Q: The target is a DUF2203 domain-containing protein: MDAFDMVSLTDLLAGVNKKYFSLSEANRSITLVRRIVADIVRDYQELCELHAACKAYDAAGDVCRAEQGRERYARVTDHLSELQEELEKVGCEVKDYRLGLVDFPALLEGREVYLCWQIGEECVAHWHETNTDYARRRPIPREFV

The starting minibinder is: NPPPPRETKVRIELRGRTYTFLVELRRDDDDTYTVRIILISVDDDDDDDDDFEMEFRASGASLRSRIFKILFEAIRLARR

Predicted complex (target, then binder):
Amino acid sequence: MDAFDMVSLTDLLAGVNKKYFSLSEANRSITLVRRIVADIVRDYQELCELHAACKAYDAAGDVCRAEQGRERYARVTDHLSELQEELEKVGCEVKDYRLGLVDFPALLEGREVYLCWQIGEECVAHWHETNTDYARRRPIPREFV
Amino acid sequence: NPPPPRETKVRIELRGRTYTFLVELRRDDDDTYTVRIILISVDDDDDDDDDFEMEFRASGASLRSRIFKILFEAIRLARR
Repeated sequence: MDAFDMVSLTDLLAGVNKKYFSLSEANRSITLVRRIVADIVRDYQELCELHAACKAYDAAGDVCRAEQGRERYARVTDHLSELQEELEKVGCEVKDYRLGLVDFPALLEGREVYLCWQIGEECVAHWHETNTDYARRRPIPREFV
Repeated sequence: NPPPPRETKVRIELRGRTYTFLVELRRDDDDTYTVRIILISVDDDDDDDDDFEMEFRASGASLRSRIFKILFEAIRLARR
């Protein structure tokens, strides 16, 4: 299983460049965020496939295909870095590059929470506590500001 | 007096291999940070042949993208 430990990285970067979203601000961002995240999910899948292909070409002694794969890997990594930078300008965070999971920092009654969205969803409609994983997310109640 | 650096271990699992990095973060001023990234093991094996270490400066707005890029570059360069 291909996995990236986003929890540890998020904890390390806590407080750096933090923006808090209202529900309406998060939803106004979704058209742009959807476009960026779609590219991220596609390119991350390609990156993982290139990694596996390059290791297979090396094992087979296919130097030419291995070098071509490594060149493509570098270009895809550069593009993913650019897409990640675009999301950083919006202020939201990717929590899973494979599944397209995104968190928007927000405040609920003065405490930090995440408004969350997964690619394929029409809008931001769920939230979770900062100390819980995405599986514990709950529907946004009508009183949520 | 700059605050002491923060650090964490970041694990990336890719095609059945687990790459463990030490990532250190130090704030240099209001919007400038120094990051140090060290590959410390592949599949919990700290073989000396897989040494990778890089240090760079970045703004807070580019930290995640720069760290992402360097972690995957380190994986590309790893011998395993």

A: All structures and outcomes here are computed predictions, untested by experiment.

Q: Tell me what the binder mutations Gly60Tyr and Leu71Trp do to affinity for the target.

A: They lower predicted affinity sharply. In the parent sequence, loop residue Gly60 grazes the target's Val16 and Asn17, while helix residue Leu71 rests on its Phe4. The mutant cannot be placed reliably, so crowding by the larger rings is only a guess.

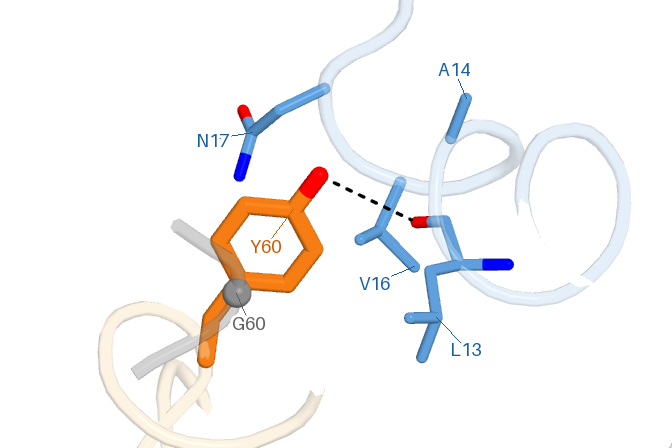
Gly60Tyr near target Val16 and Asn17, with the old side chain gray, the new one orange and target residues blue. These views use one predicted model apiece and draw its polar contacts as dashes; the text goes by what most predictions agree on, which may be fewer bonds.

Q: Relative to the parent sequence, would Glu13Gly with Gly60Thr be expected to raise or lower binding?

A: Lower it, most likely by a lot. Gly13 keeps the first strand's backbone hydrogen bond to target Ala3, and Thr60 meets target Val16, but binder Val10 leaves target Phe4. Glycine may loosen the strand, or threonine may strain the loop.

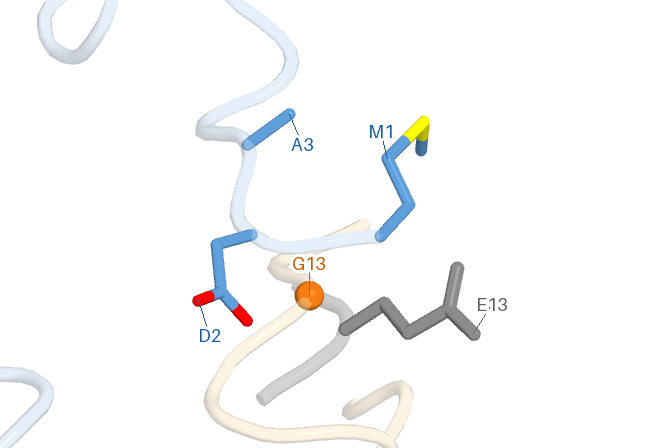
Glu13Gly beside target Met1, Asp2 and Ala3.

Q: Assess whether the Leu14Glu, Ser62Tyr mutant is likely to gain or lose affinity.

A: It is predicted to lose a great deal. Leu14 lies against target Cys48 and His51, and Ser62 skims target Glu88. No dependable bound structure emerges for the mutant. Burying a charge at 14 could be costly, though the tyrosine may also matter.

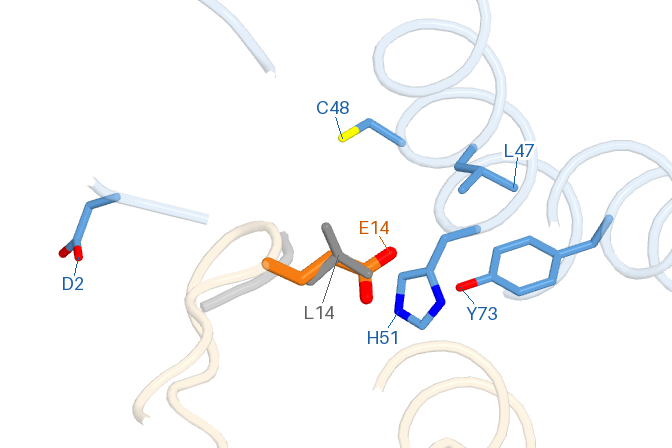
Leu14Glu near target Leu47, Cys48 and His51.

Q: True or false: Phe72Leu makes this a weaker binder.

A: False, it is predicted to be stronger, and it becomes the parent sequence. On the binder helix, Phe72 touches target Phe4, Tyr44, Leu47 and Tyr73. Leucine touches Leu47 and Thr77 and keeps the backbone hydrogen bond to Tyr73. The smaller side chain may seat the binder better, as its Arg15 and Arg17 now lean on target Asp2 and His51, respectively.

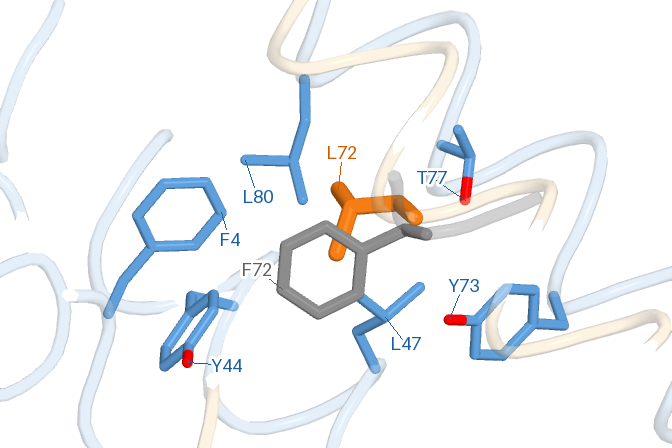
Phe72Leu among target Phe4, Leu47, Tyr73 and Thr77.

Q: How would Phe68Leu with Arg79Leu change the interaction?

A: It is expected to strengthen it, and both mutations are kept. Leu68 retains the ring's contacts with target Phe4, Leu80, Gln84 and Tyr97. Past the helix, Arg79 only brushes target Lys55, whereas Leu79 rests on target His51 and hydrogen-bonds through its backbone to target Arg70. Binder Arg80 gains a salt bridge to target Glu67. Either leucine could be responsible.

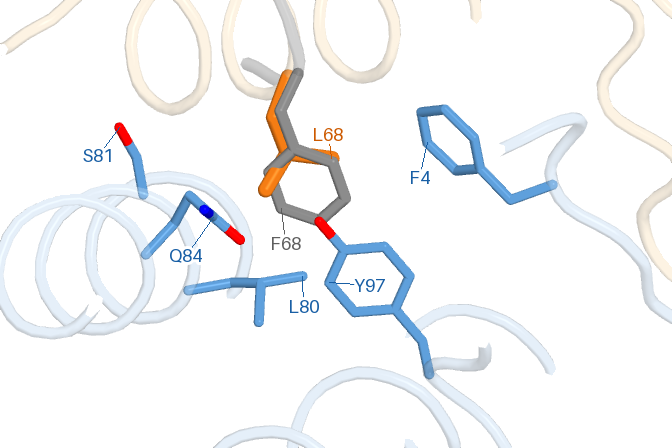
Phe68Leu among target Phe4, Leu80, Gln84 and Tyr97.

Q: Will Arg64Lys with Arg80Glu let the binder engage the target more strongly?

A: No, less strongly, by prediction. Lys64, on the helix, lacks arginine's salt bridge to target Glu93, perhaps for want of reach. Terminal Glu80 pairs with target Arg70 instead of Glu67, relieving a like-charge encounter, yet binder Leu63 slips off target Val16 and Glu88.

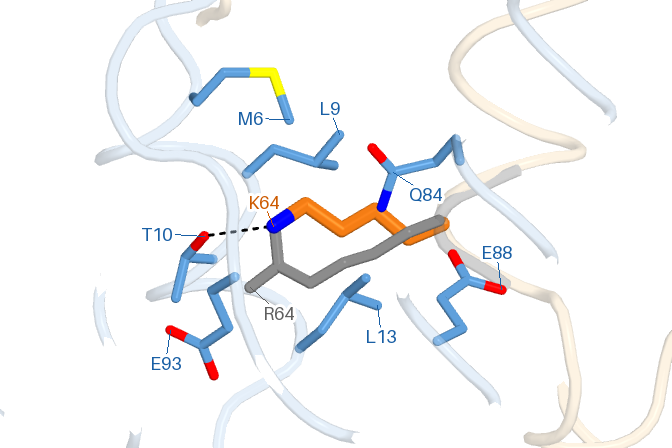
Arg64Lys near target Leu13, Glu88 and Glu93.

Q: Tell me what Arg76Asn with Arg80Leu does to affinity.

A: It leaves predicted affinity about unchanged, so the parent sequence stays. On the helix, Asn76 gives up target Ala74 but still touches Arg70 and Tyr73, adding a hydrogen bond to Arg70's backbone. Leu80 loses the salt bridge to target Glu67, suggesting that pairing is dispensable.

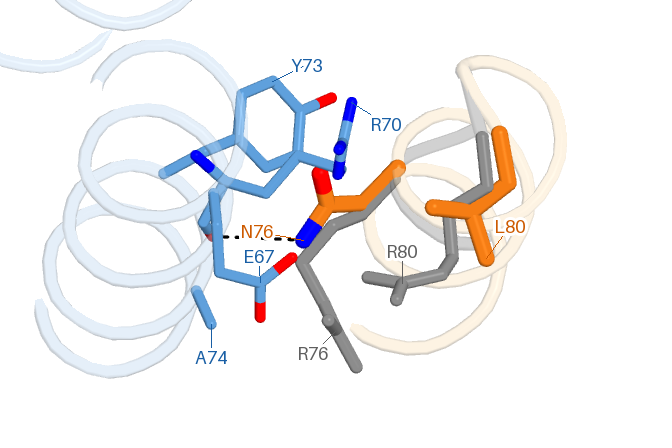
Arg76Asn and Arg80Leu near target Glu67, Arg70 and Tyr73.

Q: Would Gly16Ala with Ser62Gly be expected to raise or lower binding?

A: Lower it, most likely. Both loop positions are peripheral: Ala16 just reaches target Asp2, and Gly62, like serine, grazes target Glu88. Elsewhere, binder Leu63 leaves target Val16 and binder Leu68 leaves target Leu80, so altered loop geometry may be the cause.

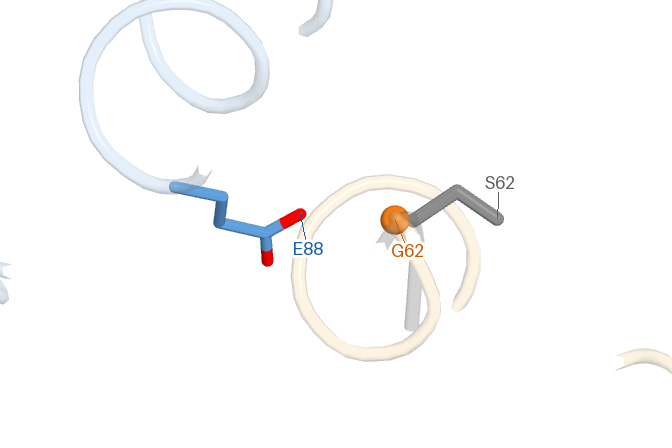
Ser62Gly beside target Glu88.

Q: Assess whether the Arg17Tyr, Lys69His mutant is likely to gain or lose affinity.

A: Likely neither; predicted affinity holds, and the pair is not kept. On the second strand, Tyr17 preserves contact with target His51 and Lys55 without repelling the lysine. On the helix, His69 replaces a salt bridge to target Asp78 with a hydrogen bond. The effects may cancel.

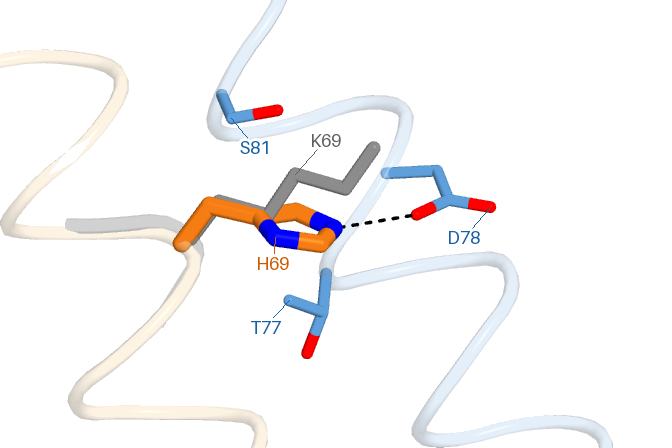
Lys69His beside target Thr77, Asp78 and Ser81.

Q: True or false: Ser62Thr with Leu79Ile weakens binding.

A: False; modelled binding barely shifts, and the parent sequence stands. Thr62 remains peripheral. Ile79 keeps target His51 and spreads onto Cys54, Lys55 and Arg70, but binder Arg80 loses its salt bridge. The broader contact brings no net benefit.

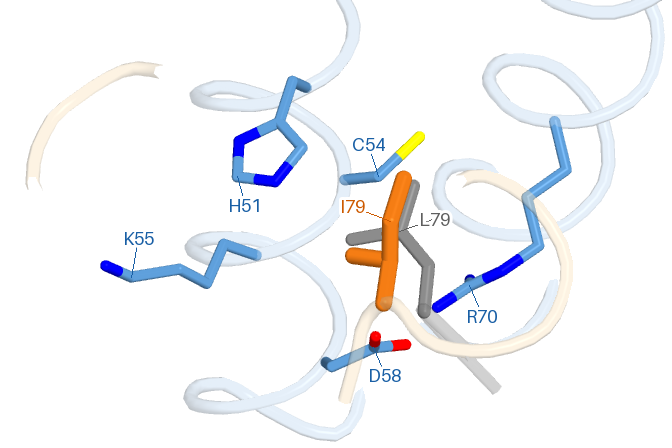
Leu79Ile among target His51, Cys54, Lys55 and Arg70.

Q: How would Leu14Met with Leu63Ile change the interaction?

A: It is predicted to strengthen it, and this mutant becomes the parent sequence. Met14 adds target Cys48 to leucine's Tyr44 and His51, plausibly because a longer, flexible side chain fits there. Ile63, on the helix, keeps target Leu13 but releases Val16 and Glu88, while binder Arg64 now hydrogen-bonds to the target backbone at Leu13 and Val16. The two mutations' contributions cannot be separated.

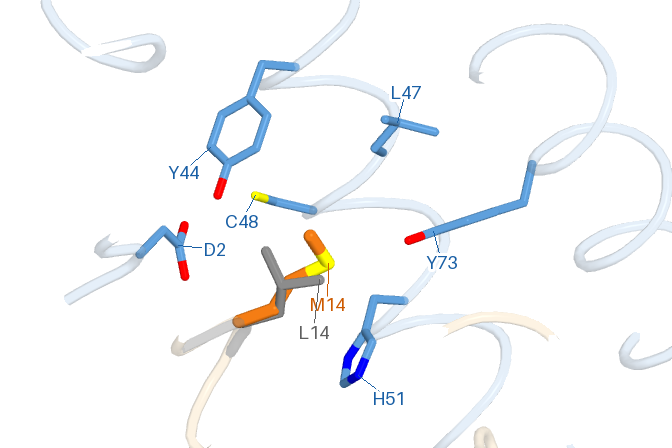
Leu14Met among target Tyr44, Cys48 and His51.

Q: Will Glu13Asp with Arg15Phe let the binder engage more strongly?

A: No, far less strongly in the prediction. Asp13 keeps the backbone bond to target Ala3. Loop residue Arg15 forms a salt bridge with target Asp2 and backbone hydrogen bonds to Asp2 and Lys55; phenylalanine loses these and lies against target Cys48 and His51. Binder Arg17 and Tyr19 also lose hold of that histidine.

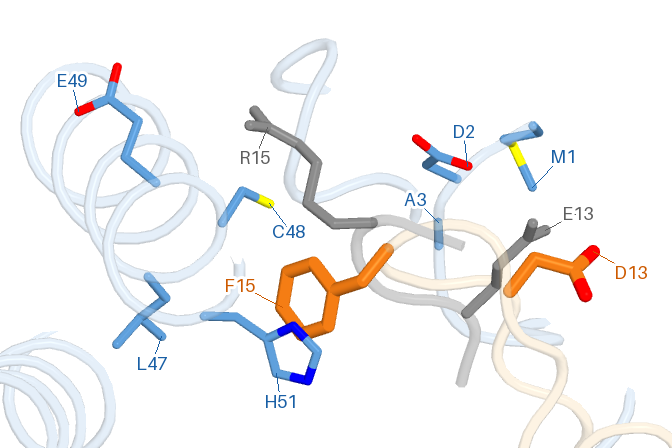
Arg15Phe and Glu13Asp near target Asp2, Ala3, Cys48 and His51.

Q: Tell me what Arg15Phe with Arg76Phe does to affinity.

A: It greatly lowers computed affinity. Phe15 again forfeits the salt bridge to target Asp2, and binder Arg11 loses its backbone pairing with target Asp5. Phe76 trades target Ala74 for His51 and Cys54. Suspicion falls on the recurring Arg15Phe, though both could contribute.

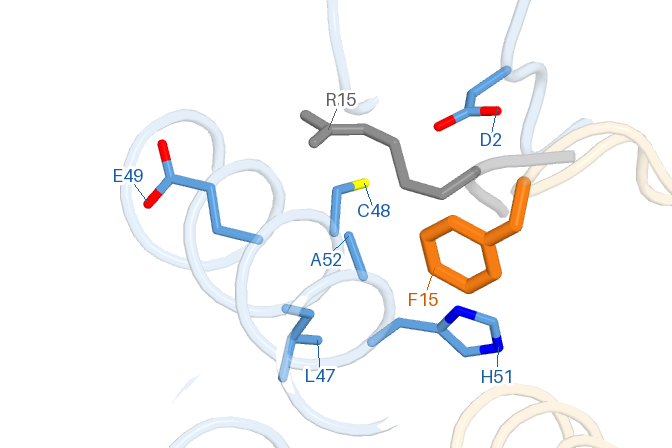
Arg15Phe near target Asp2, Cys48 and His51.

Q: Would Val10Met with Ala61Asn be expected to raise or lower binding?

A: Neither; expected binding is much the same, and the pair is not kept. On the first strand, Met10 settles against target Phe4 and Asp5, where valine makes only glancing contact with the target, but binder Met14 loses target Tyr44. In the loop, Asn61, like alanine, hardly reaches target Asn17 and Glu88.

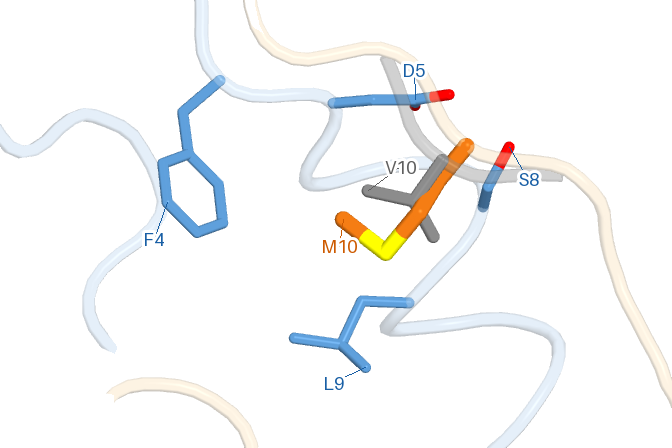
Val10Met beside target Phe4 and Asp5.

Q: Assess whether Glu13Asp alone is likely to gain or lose affinity.

A: Likely neither; predicted affinity holds, and Glu13 stays. Aspartate rests on target Ala3 instead of Met1 and preserves the backbone hydrogen bond. This points to Arg15Phe as the main cause of the large loss when the two are combined.

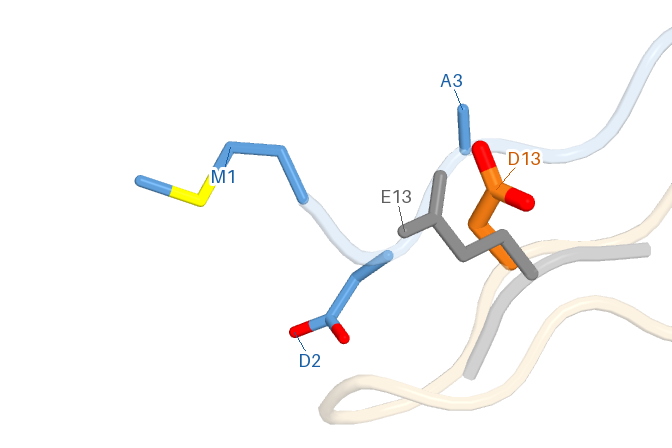
Glu13Asp beside target Met1, Asp2 and Ala3.

Q: True or false: Ala61Ser makes this a weaker binder.

A: False; computed binding hardly moves, and the parent sequence is unchanged. Both side chains merely skim target Asn17 and Glu88, so the added hydroxyl appears to find no useful partner.

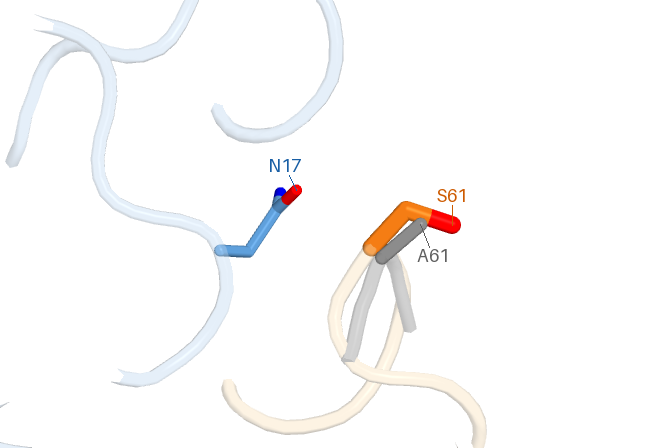
Ala61Ser near target Asn17.

Q: How would Leu71Phe with Arg76Phe change the interaction?

A: It is expected to weaken it. Phe71 touches target Phe4 just as leucine does, and Phe76 exchanges target Ala74 for Cys54. Meanwhile, binder Arg15 loses its salt bridge to target Asp2, suggesting that one or both rings shift the binder.

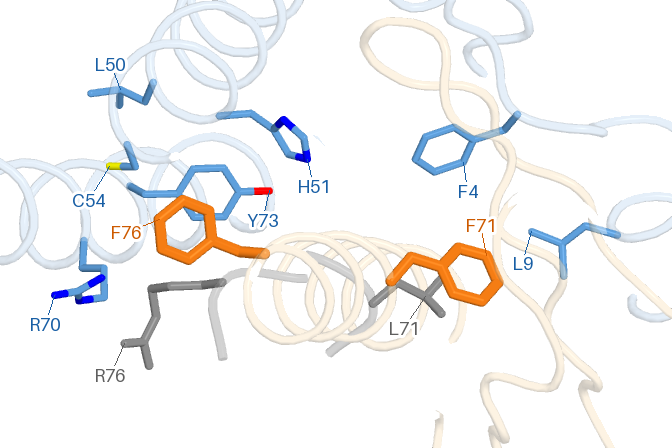
Arg76Phe and Leu71Phe with target Phe4, Cys54, Arg70 and Tyr73.

Q: Will Ala61Ser with Arg76Phe let the binder engage more strongly?

A: No, less strongly, as modelled. Ser61 stays peripheral and is neutral alone, which implicates Arg76Phe. The ring again leaves target Ala74 for Cys54, possibly disturbing the nearby contacts: binder Arg15 loses its bond to target Lys55, and binder Arg17 leaves target His51.

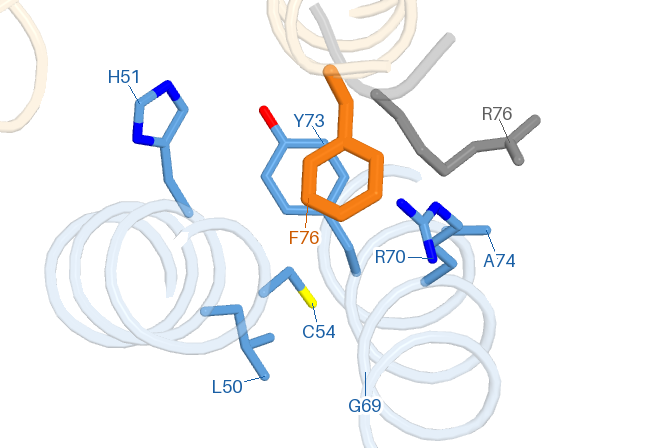
Arg76Phe among target Cys54, Arg70, Tyr73 and Ala74.

Q: Which design comes out best?

A: The one carrying Leu14Met, Leu63Ile, Phe68Leu, Phe72Leu and Arg79Leu. It is predicted to bind far better than the start, with a confidently modelled interface.

Its sequence is: NPPPPRETKVRIEMRGRTYTFLVELRRDDDDTYTVRIILISVDDDDDDDDDFEMEFRASGASIRSRILKILLEAIRLALR

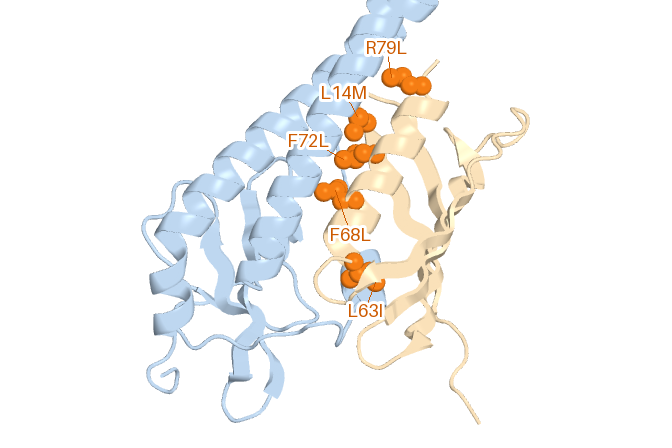
The final complex, with the target pale blue, the binder pale orange and the mutated side chains as orange spheres.

Q: What does this target want from a binder?

A: The predictions favor a strand and a helix working together. Binder Arg11 and Glu13 pair backbones with target Asp5 and Ala3, while binder Ile12, Leu68 and Leu71 surround target Phe4. Binder Val23, Leu25, Ile63 and Ile67 cover the target's Leu9, Leu12 and Leu13.

Aliphatic side chains are favored at several binder positions: most clearly leucine at 72 and, on evidence from paired mutations, methionine at 14, isoleucine at 63, leucine at 68, and leucine or isoleucine at 79. Arginine is favored at 15, facing target Asp2, and more tentatively at 64. Position 76 suits polar arginine or asparagine, while 13 tolerates aspartate and 61 tolerates small polar residues.

The predictions disfavor phenylalanine at 15 or 76. Glutamate at 14, aromatics at 71, glycine at 13 or 62, tyrosine at 62, and replacing Gly16 or Gly60 also look risky, although each appears only alongside another mutation.